Student: What is the target, and where does the binder sit?

Tutor: It is a bacterial L-rhamnose mutarotase, and a nanobody is modelled against a patch of its helices and loops. All structures and outcomes here come from computation rather than experiment.

Student: The target sequence is: MKRIAEIIRVKKDRLSEYVKLHNNIPDEVLVEIKKANISNYSIFLDKETLFAYFEYTGDDFERDMSRMAKSEIIKIWWRKTDLCQEPFLDRDQGDWWKKLEQVFLWSK

The starting nanobody, numbered sequentially rather than by an antibody scheme, is: QVQLQESGGGLVQAGGSLRLSCAASGNIIEDYRMGWYRQAPGKEREFVAAIALSGYTDYADSVKGRFTISRDNAKNTVYLQMNSLKPEDTAVYYCASYYGAYWGQGTQVTVSS

A model of the two together, with the target as the first chain:
């Protein structure tokens, strides 16, 4: 199991839109997330910073993400969310969200 | 079915320029972050450039200031303008969509010294 934490900014003028999108997330998007072996997916907001946490229980993360990216419902969903987001300049090259380092784990 | 097709590769002298094109079937360019990757013989494939739907761009350090990614949504096409080419830019260049859901077949770029 992999624990993934990532951050990205939300554009100031799109913050309410981003929150409203997630209050009305289509069930089909959630089905695709589950099929990608993703669980305990949460997004937190502080000012204009979005903090995402999720757990991955599959065998091949890149393959599962590639399969999810082919879903038409996911493409429509990501189009809407990507337009609300603003990437951090110091993210890894090629990434959209900035990956965070895990510095502590207690699993009980 | 989605297909990506690269074009514009070839042989060029060091210091020269090439423009690569990636044409997509369907409207994949509007739906995705698109990127360019390259692979030299005996090396792992590496990131070159990406462009988001919102227009944000990203570049590998080795190409910053020399390469420019752009998109034309009306033509469903992404471009890579490569200037000041160096022999170390020699590789097969691939166009890819977000999370590598779709990849092109690649176009060869060879930079002679």

What makes up the site?

Tutor: The target's helices present Met65, Ser66, Ala69 and Trp78 among charged residues, including Lys70, Lys75, Arg79 and Asp82. Its loops supply Glu86, Pro87 and the stretch from Arg91 to Trp96.

Student: The first trial makes A52S, L53I and S54T in CDR2. Ala52 touches target Trp96, Leu53 lies against target Arg79 and Leu83, and Ser54 only grazes the surface. True or false: predicted binding changes very little.

Tutor: False; it improves, and this becomes the working design. Ser52 keeps target Trp96, Ile53 meets target Arg79 and Asp82, and Thr54 settles on target Leu83. Binder Asn27 and Glu30 also gain hydrogen bonds. The branched side chains may fit more snugly, though no replacement earns individual credit.

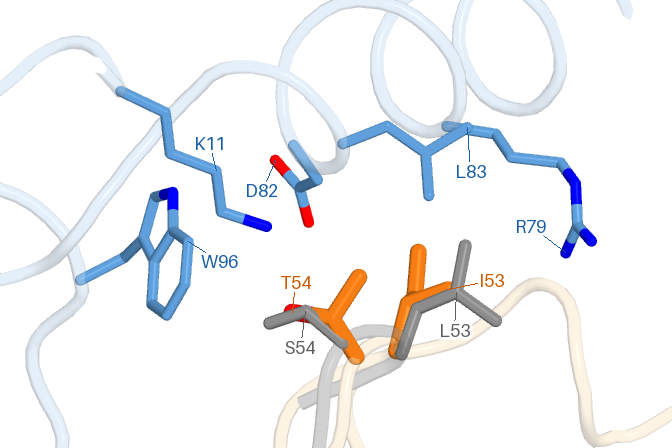
L53I and S54T near target Arg79, Asp82 and Leu83, with old side chains gray, new ones orange and target residues blue. These views use one predicted model apiece and draw its polar contacts as dashes; the text counts only contacts that most of the models share.

Student: Tyr102 in CDR3 rests against target Lys70. Would Y102M be worth keeping?

Tutor: No, predicted binding declines. Met102 finds no steady partner, and the binder loses hydrogen bonds to target Lys75 and Ser66. A flat ring probably supports the lysine's long chain better than flexible methionine does.

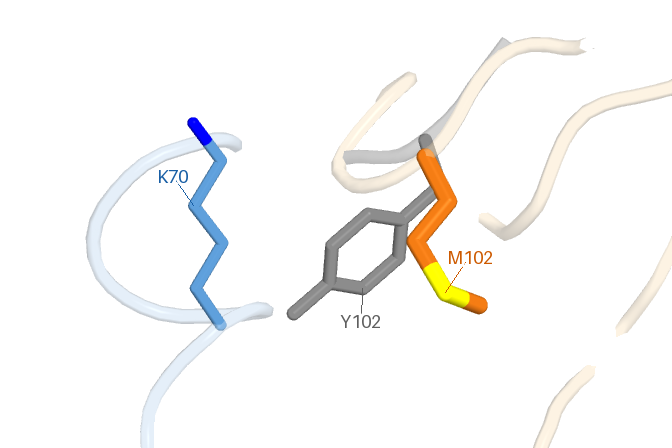
Y102M with target Lys70.

Student: Gly100 in CDR3 hydrogen-bonds through its backbone to target Ser66. Is G100F beneficial, detrimental or neutral?

Tutor: Beneficial in the predictions, so it joins the working design. The backbone bond persists, and binder Asp31 gains a salt bridge to target Lys75, while binder Tyr99 leaves target Trp78. The new ring has no evident partner, so replacing glycine may simply steady the loop.

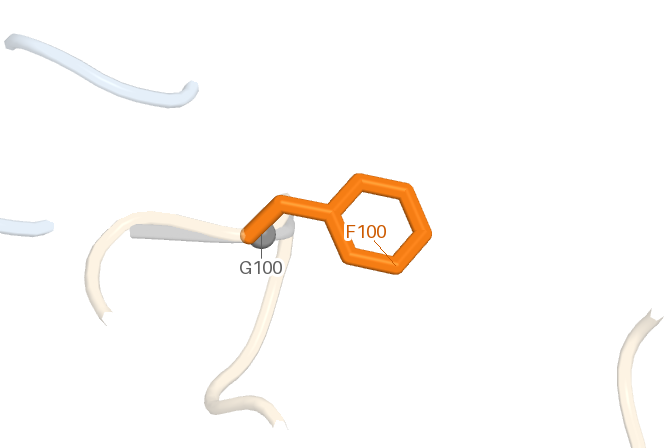
G100F, with no target residue near enough to draw.

Student: Asn27 hydrogen-bonds to target Lys75, Tyr56 covers target Glu86, Pro87 and Trp96, and Tyr98 leans on target Trp78. Are N27D, Y56H and Y98K bad news?

Tutor: Yes, predicted binding suffers, so they are dropped. Asp27 pairs with target Lys75 but approaches the like-charged Glu72, and binder Asp31 loses that lysine. His56 hydrogen-bonds to target Glu86, while Lys98 leaves target Trp78. The new polar contacts may not repay those losses.

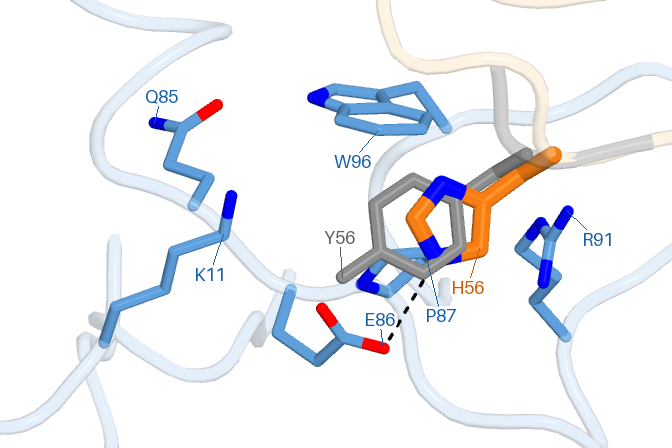
Y56H with target Glu86, Pro87 and Trp96.

Student: How do D31E, Y56G and Y59F look? Asp31 forms salt bridges with target Lys75 and Arg79, Tyr56 covers the target's Pro87 patch, and Tyr59 brushes target Gln93.

Tutor: Very poor; modelled binding deteriorates sharply. Glu31 hardly reaches target Arg79, Gly56 has no lasting contact, and Phe59 remains peripheral. Losing both the salt bridges and the ring's packing probably explains the drop.

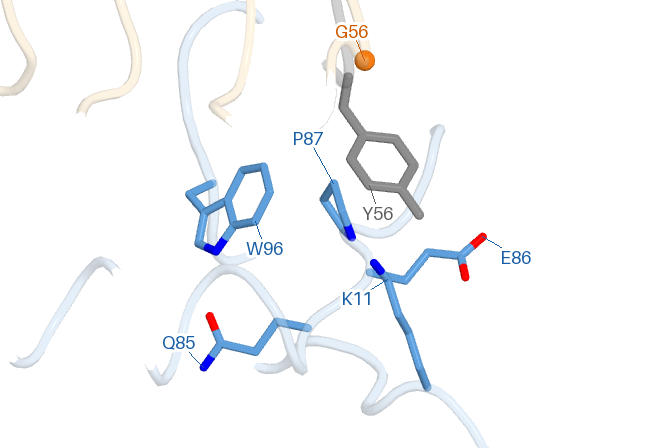
Y56G with target Glu86, Pro87 and Trp96.

Student: Ile53 touches target Arg79 and Asp82, Tyr59 skims target Gln93, Ala101 meets target Ala69, and Tyr102 meets target Lys70. True or false: I53V, Y59I, A101V and Y102K hardly matter.

Tutor: False; predicted binding falls steeply. No reliable binding arrangement emerges, so new contacts cannot be read. Lys102 could repel target Lys70, but any of these replacements might contribute.

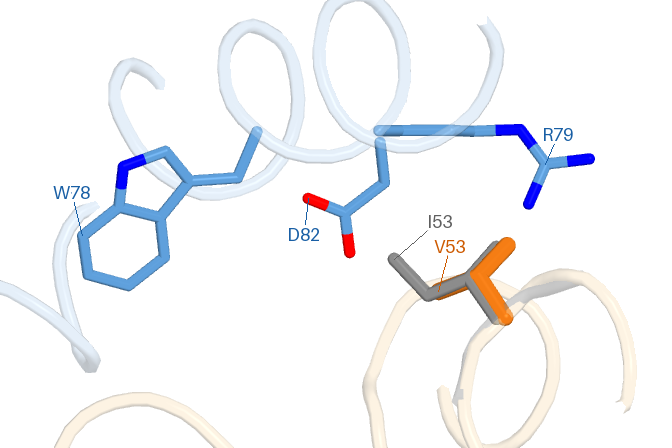
I53V overlaid on the earlier design's pose, with target Trp78, Arg79 and Asp82.

Student: Would R33V, Y59F and A101K be worth adopting? Arg33 in CDR1 pairs with target Asp82 and lies on target Trp96, Tyr59 grazes target Gln93, and Ala101 touches target Ala69.

Tutor: No, expected binding is far weaker, and the binder's placement is uncertain. Valine lacks arginine's reach and charge, and lysine may be too bulky for alanine's niche, although neither explanation is tested alone.

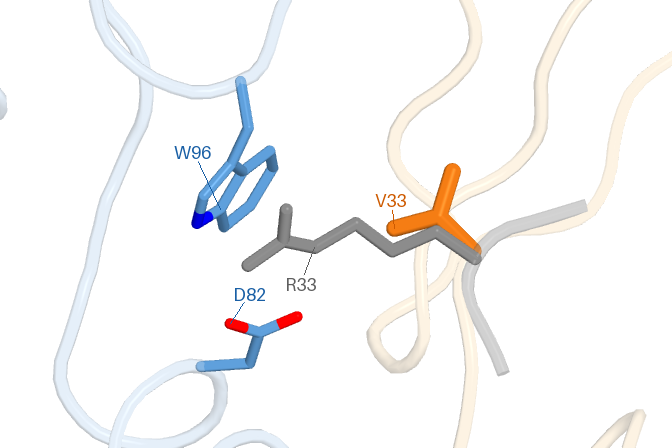
R33V overlaid on the earlier design's pose, with target Asp82 and Trp96.

Student: Asp58 in CDR2 touches target Gln93 and hydrogen-bonds to the backbone of target Gly94. Which label fits D58E: beneficial, detrimental or neutral?

Tutor: Detrimental, by prediction, so aspartate stays. Glu58 keeps those contacts and adds a salt bridge to target Arg91. However, binder Asn27, Glu30 and Asp61 lose polar contacts, suggesting that the longer side chain shifts the whole binder.

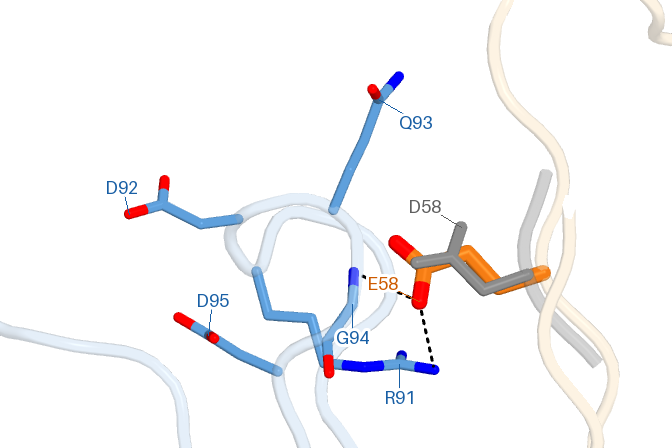
D58E with target Arg91, Gln93 and Gly94.

Student: Glu30 pairs with target Arg79, Ile53 touches target Arg79 and Asp82, Thr54 meets target Leu83, and Tyr98 meets target Trp78. Do E30S, I53L, T54S and Y98K spell trouble?

Tutor: Yes, predicted binding suffers badly. Lys98 keeps target Trp78 and gains a salt bridge to target Asp82, but Ser30 loses the charge pairing, Leu53 leaves Asp82, and Ser54 loosens from target Leu83. Undoing the earlier CDR2 packing may be part of the cost.

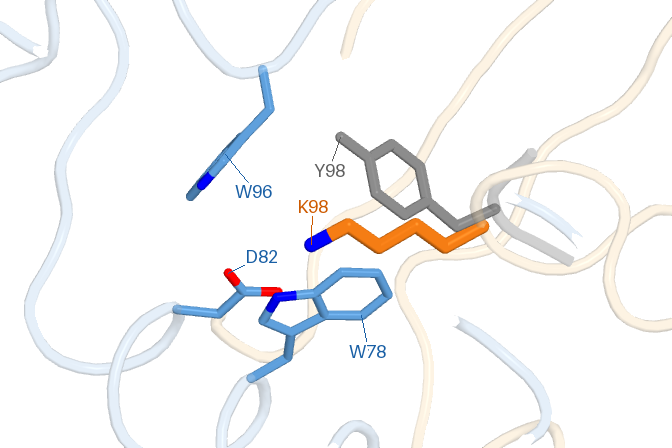
Y98K with target Trp78, Asp82 and Trp96.

Student: How about Y32S, D58L, Y99R and Y102H? Tyr32 lies on target Lys75, Asp58 bonds to target Gly94, Tyr99 contacts target Met65 and Ser66, and Tyr102 touches target Lys70.

Tutor: Very poor; computed binding drops heavily, with no trustworthy model of the complex. Replacing tyrosines across CDR1 and CDR3 may remove too much packing at once, but the cause cannot be located.

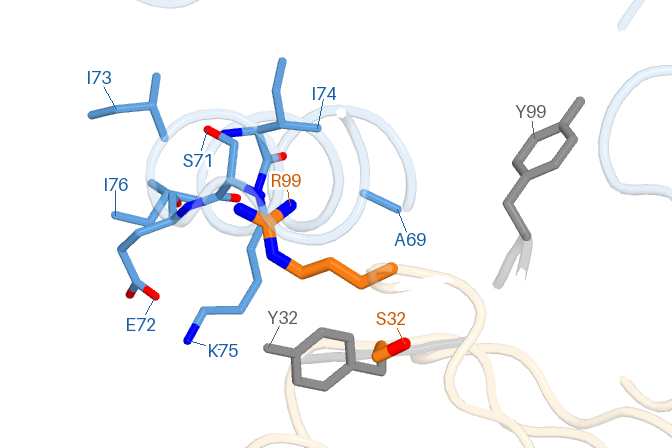
Y99R and Y32S overlaid on the earlier design's pose, with target Ala69, Glu72 and Lys75.

Student: Ile29 has no steady partner, Glu30 pairs with target Arg79, Tyr32 lies on target Lys75, and Tyr98 on target Trp78. True or false: I29V, E30R, Y32Q and Y98R leave binding much the same.

Tutor: False; predicted binding improves, and all enter the working design. Gln32 lies along target Lys75 and hydrogen-bonds to its backbone. Arg98 keeps target Trp78 and pairs with target Asp82. Val29 remains out of contact, and Arg30 sits near the like-charged target Arg79.

The new bonds may outweigh that repulsion and the loss of Lys75 by binder Asn27 and Asp31. Still, Lys98 makes the same salt bridge in a variant that fares badly, so that bridge is no guarantee.

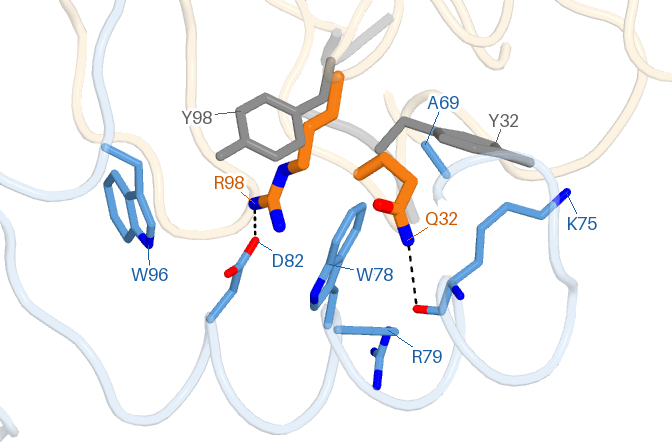
Y98R and Y32Q with target Lys75, Trp78 and Asp82.

Student: Asp58 still contacts target Gln93 and Gly94. Is D58G worth keeping?

Tutor: Not especially; predicted binding barely changes, so the working design stands. Gly58 only skims the target loop, but the backbone of binder Thr57 gains a hydrogen bond to target Arg91, which may compensate. This position seems to tolerate shrinking better than lengthening.

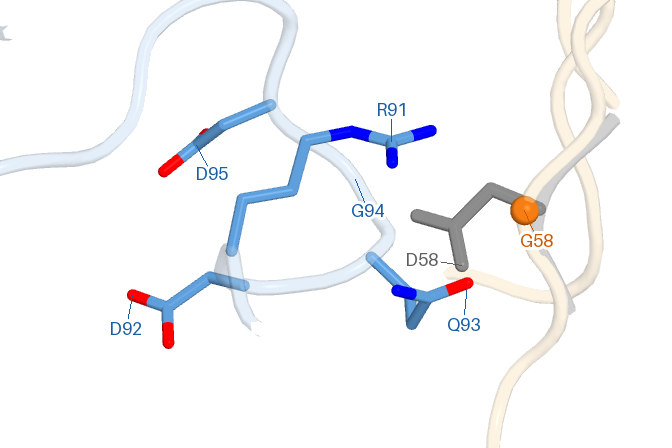
D58G with target Arg91, Gln93 and Gly94.

Student: Ile53 now touches target Arg79, Asp82 and Leu83, Tyr56 covers target Glu86, Pro87 and Trp96, and Phe100 bonds to target Ser66. How would you label I53V, Y56R and F100L?

Tutor: Detrimental in the model, so they are set aside. Val53 retains only target Leu83, and Arg56 pairs with target Glu86 but leaves Trp96. Leu100 preserves the backbone bond. Again, a new salt bridge apparently fails to offset lost packing.

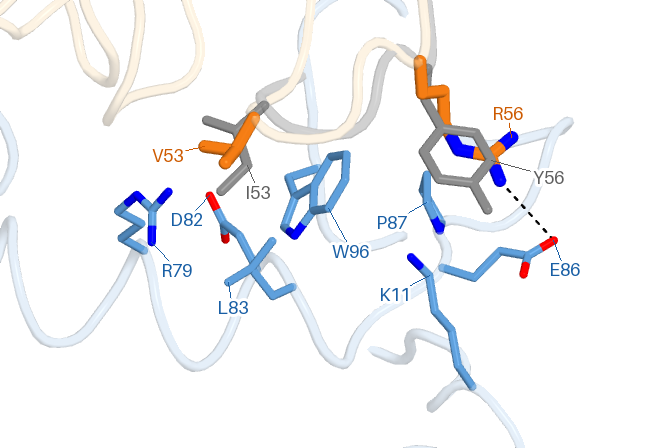
Y56R and I53V with target Leu83, Glu86, Pro87 and Trp96.

Student: Ser52 and Tyr56 both touch target Trp96, Tyr59 brushes target Gln93, and Phe100 bonds to target Ser66. Are S52M, Y56N, Y59T and F100Y bad news?

Tutor: Yes, expected binding is much weaker. Met52 adds contact with target Gly94, Thr59 bonds to target Gln93, and Tyr100 reaches target Glu62. But Asn56 gives up target Glu86 and Pro87, and binder Arg33 leaves target Trp96, possibly crowded out by methionine.

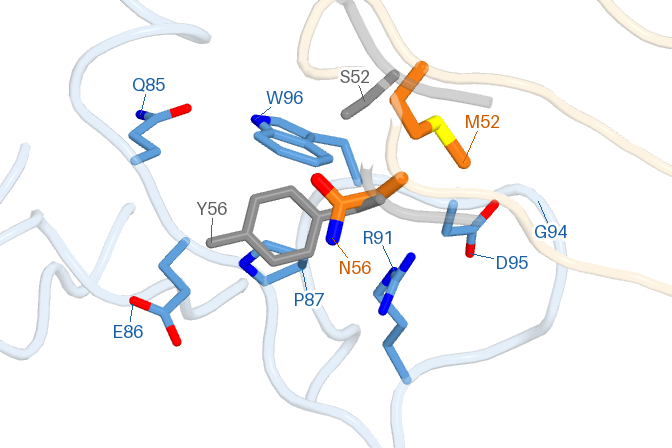
Y56N and S52M with target Pro87, Gly94 and Trp96.

Student: Arg33 now bonds to the backbone of target Gly94 and Asp95, Tyr56 covers the target's Pro87 patch, and Tyr99 lies across target Met65, Ala69 and Trp78. How do R33H, Y56H and Y99V look?

Tutor: Very poor; predicted binding deteriorates greatly. His33 trades those backbone bonds for target Asp82, His56 bonds to target Glu86 but loses Trp96, and Val99 scarcely reaches the helix. The shorter side chains probably leave gaps across the interface.

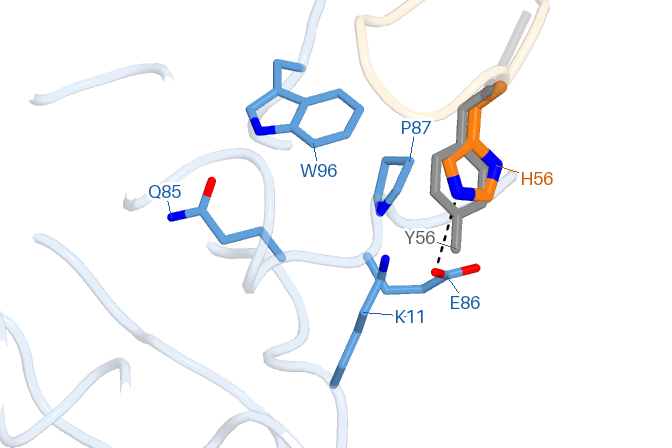
Y56H with target Glu86, Pro87 and Trp96.

Student: Asp31 pairs with target Arg79, while Arg33 and Tyr56 both rest on target Trp96. True or false: D31G, R33L and Y56W make little difference.

Tutor: False; predicted binding is far worse, and no dependable pose is found. Glycine and leucine cannot reproduce the charged side chains' bonds, which may suffice to explain it. Whether tryptophan fits at binder position 56 remains open.

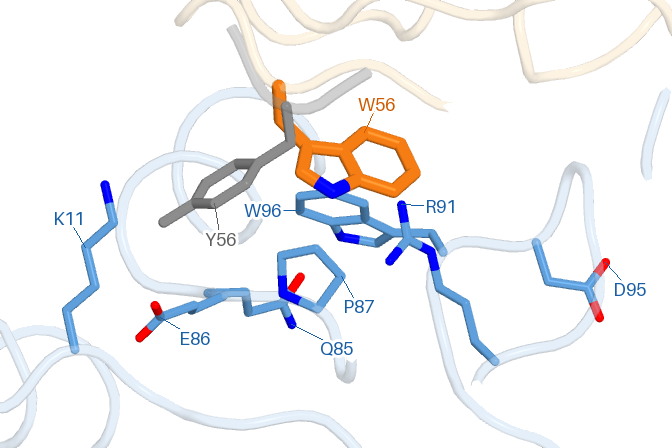
Y56W overlaid on the earlier design's pose, with target Glu86, Pro87 and Trp96.

Student: Ile28 in CDR1 only grazes target Lys75. Would I28P be worth adopting?

Tutor: No, modelled binding declines. Pro28 has no stable contact, and binder Arg30 moves away from target Arg79. Those changes hardly explain the decline; proline may constrain the loop awkwardly.

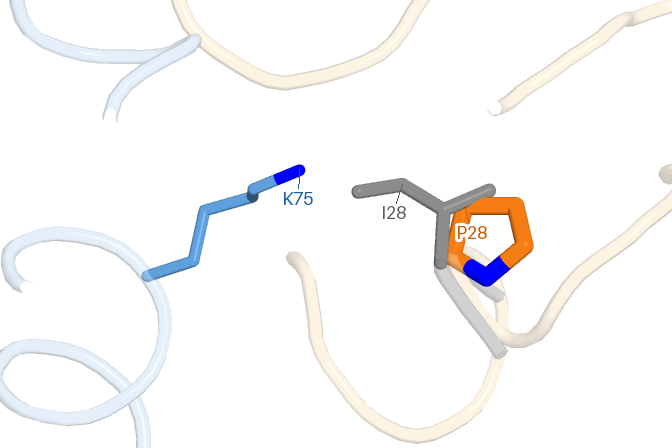
I28P with target Lys75.

Student: Ile28 skims target Lys75, Gln32 bonds to its backbone, Tyr56 covers the target's Pro87 patch, and Tyr102 contacts target Lys70 and Lys75. Are I28V, Q32T, Y56V and Y102P beneficial, detrimental or neutral?

Tutor: Strongly detrimental in the predictions, with no credible placement of the binder. The shorter side chains could weaken contacts in every CDR, though their separate effects are unknown.

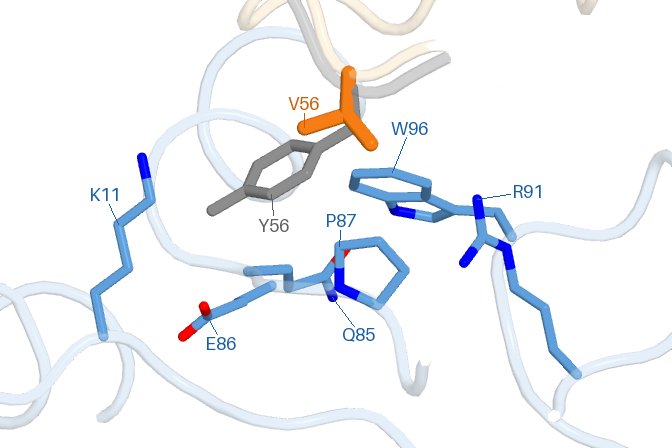
Y56V overlaid on the earlier design's pose, with target Glu86, Pro87 and Trp96.

Student: Which design comes out best overall?

Tutor: The one carrying I29V, E30R, Y32Q, A52S, L53I, S54T, Y98R and G100F. It is predicted to bind far better than the start, with a confidently modelled interface.

Its sequence is: QVQLQESGGGLVQAGGSLRLSCAASGNIVRDQRMGWYRQAPGKEREFVAAISITGYTDYADSVKGRFTISRDNAKNTVYLQMNSLKPEDTAVYYCASRYFAYWGQGTQVTVSS

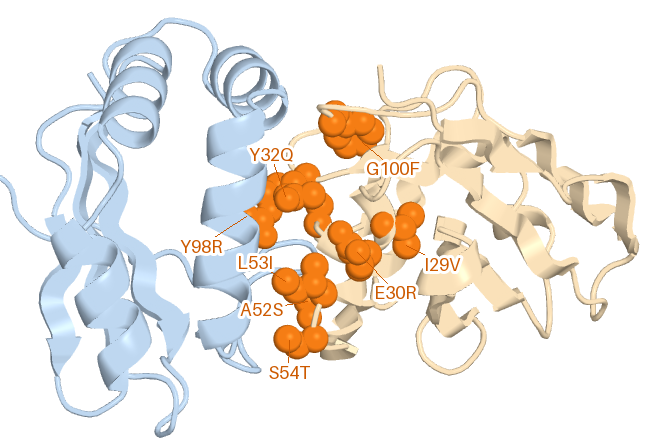
The final complex, with the target pale blue, the binder pale orange and side chains that differ from the start as orange spheres.

Student: So what does this target want from a binder?

Tutor: The predictions favor broad packing supported by well-placed polar bonds. Single replacements support binder Tyr102 against target Lys70, and phenylalanine over glycine at binder position 100.

The rest is inferred from grouped replacements. The target's loops favor binder Tyr56 over Glu86, Pro87 and Trp96, with binder Arg33 reaching their backbone and a small residue at position 52. On the helices, branched Ile53 and Thr54 cover target Leu83, Asp31 pairs with target Arg79, and Gln32 bonds to target Lys75. Binder Arg98 spans target Trp78 and Asp82, while aromatic Tyr99 covers target Met65 and Ala69.

The predictions argue against glutamate at binder position 58, proline at 28, methionine at 102, and gaining a salt bridge at the expense of existing packing.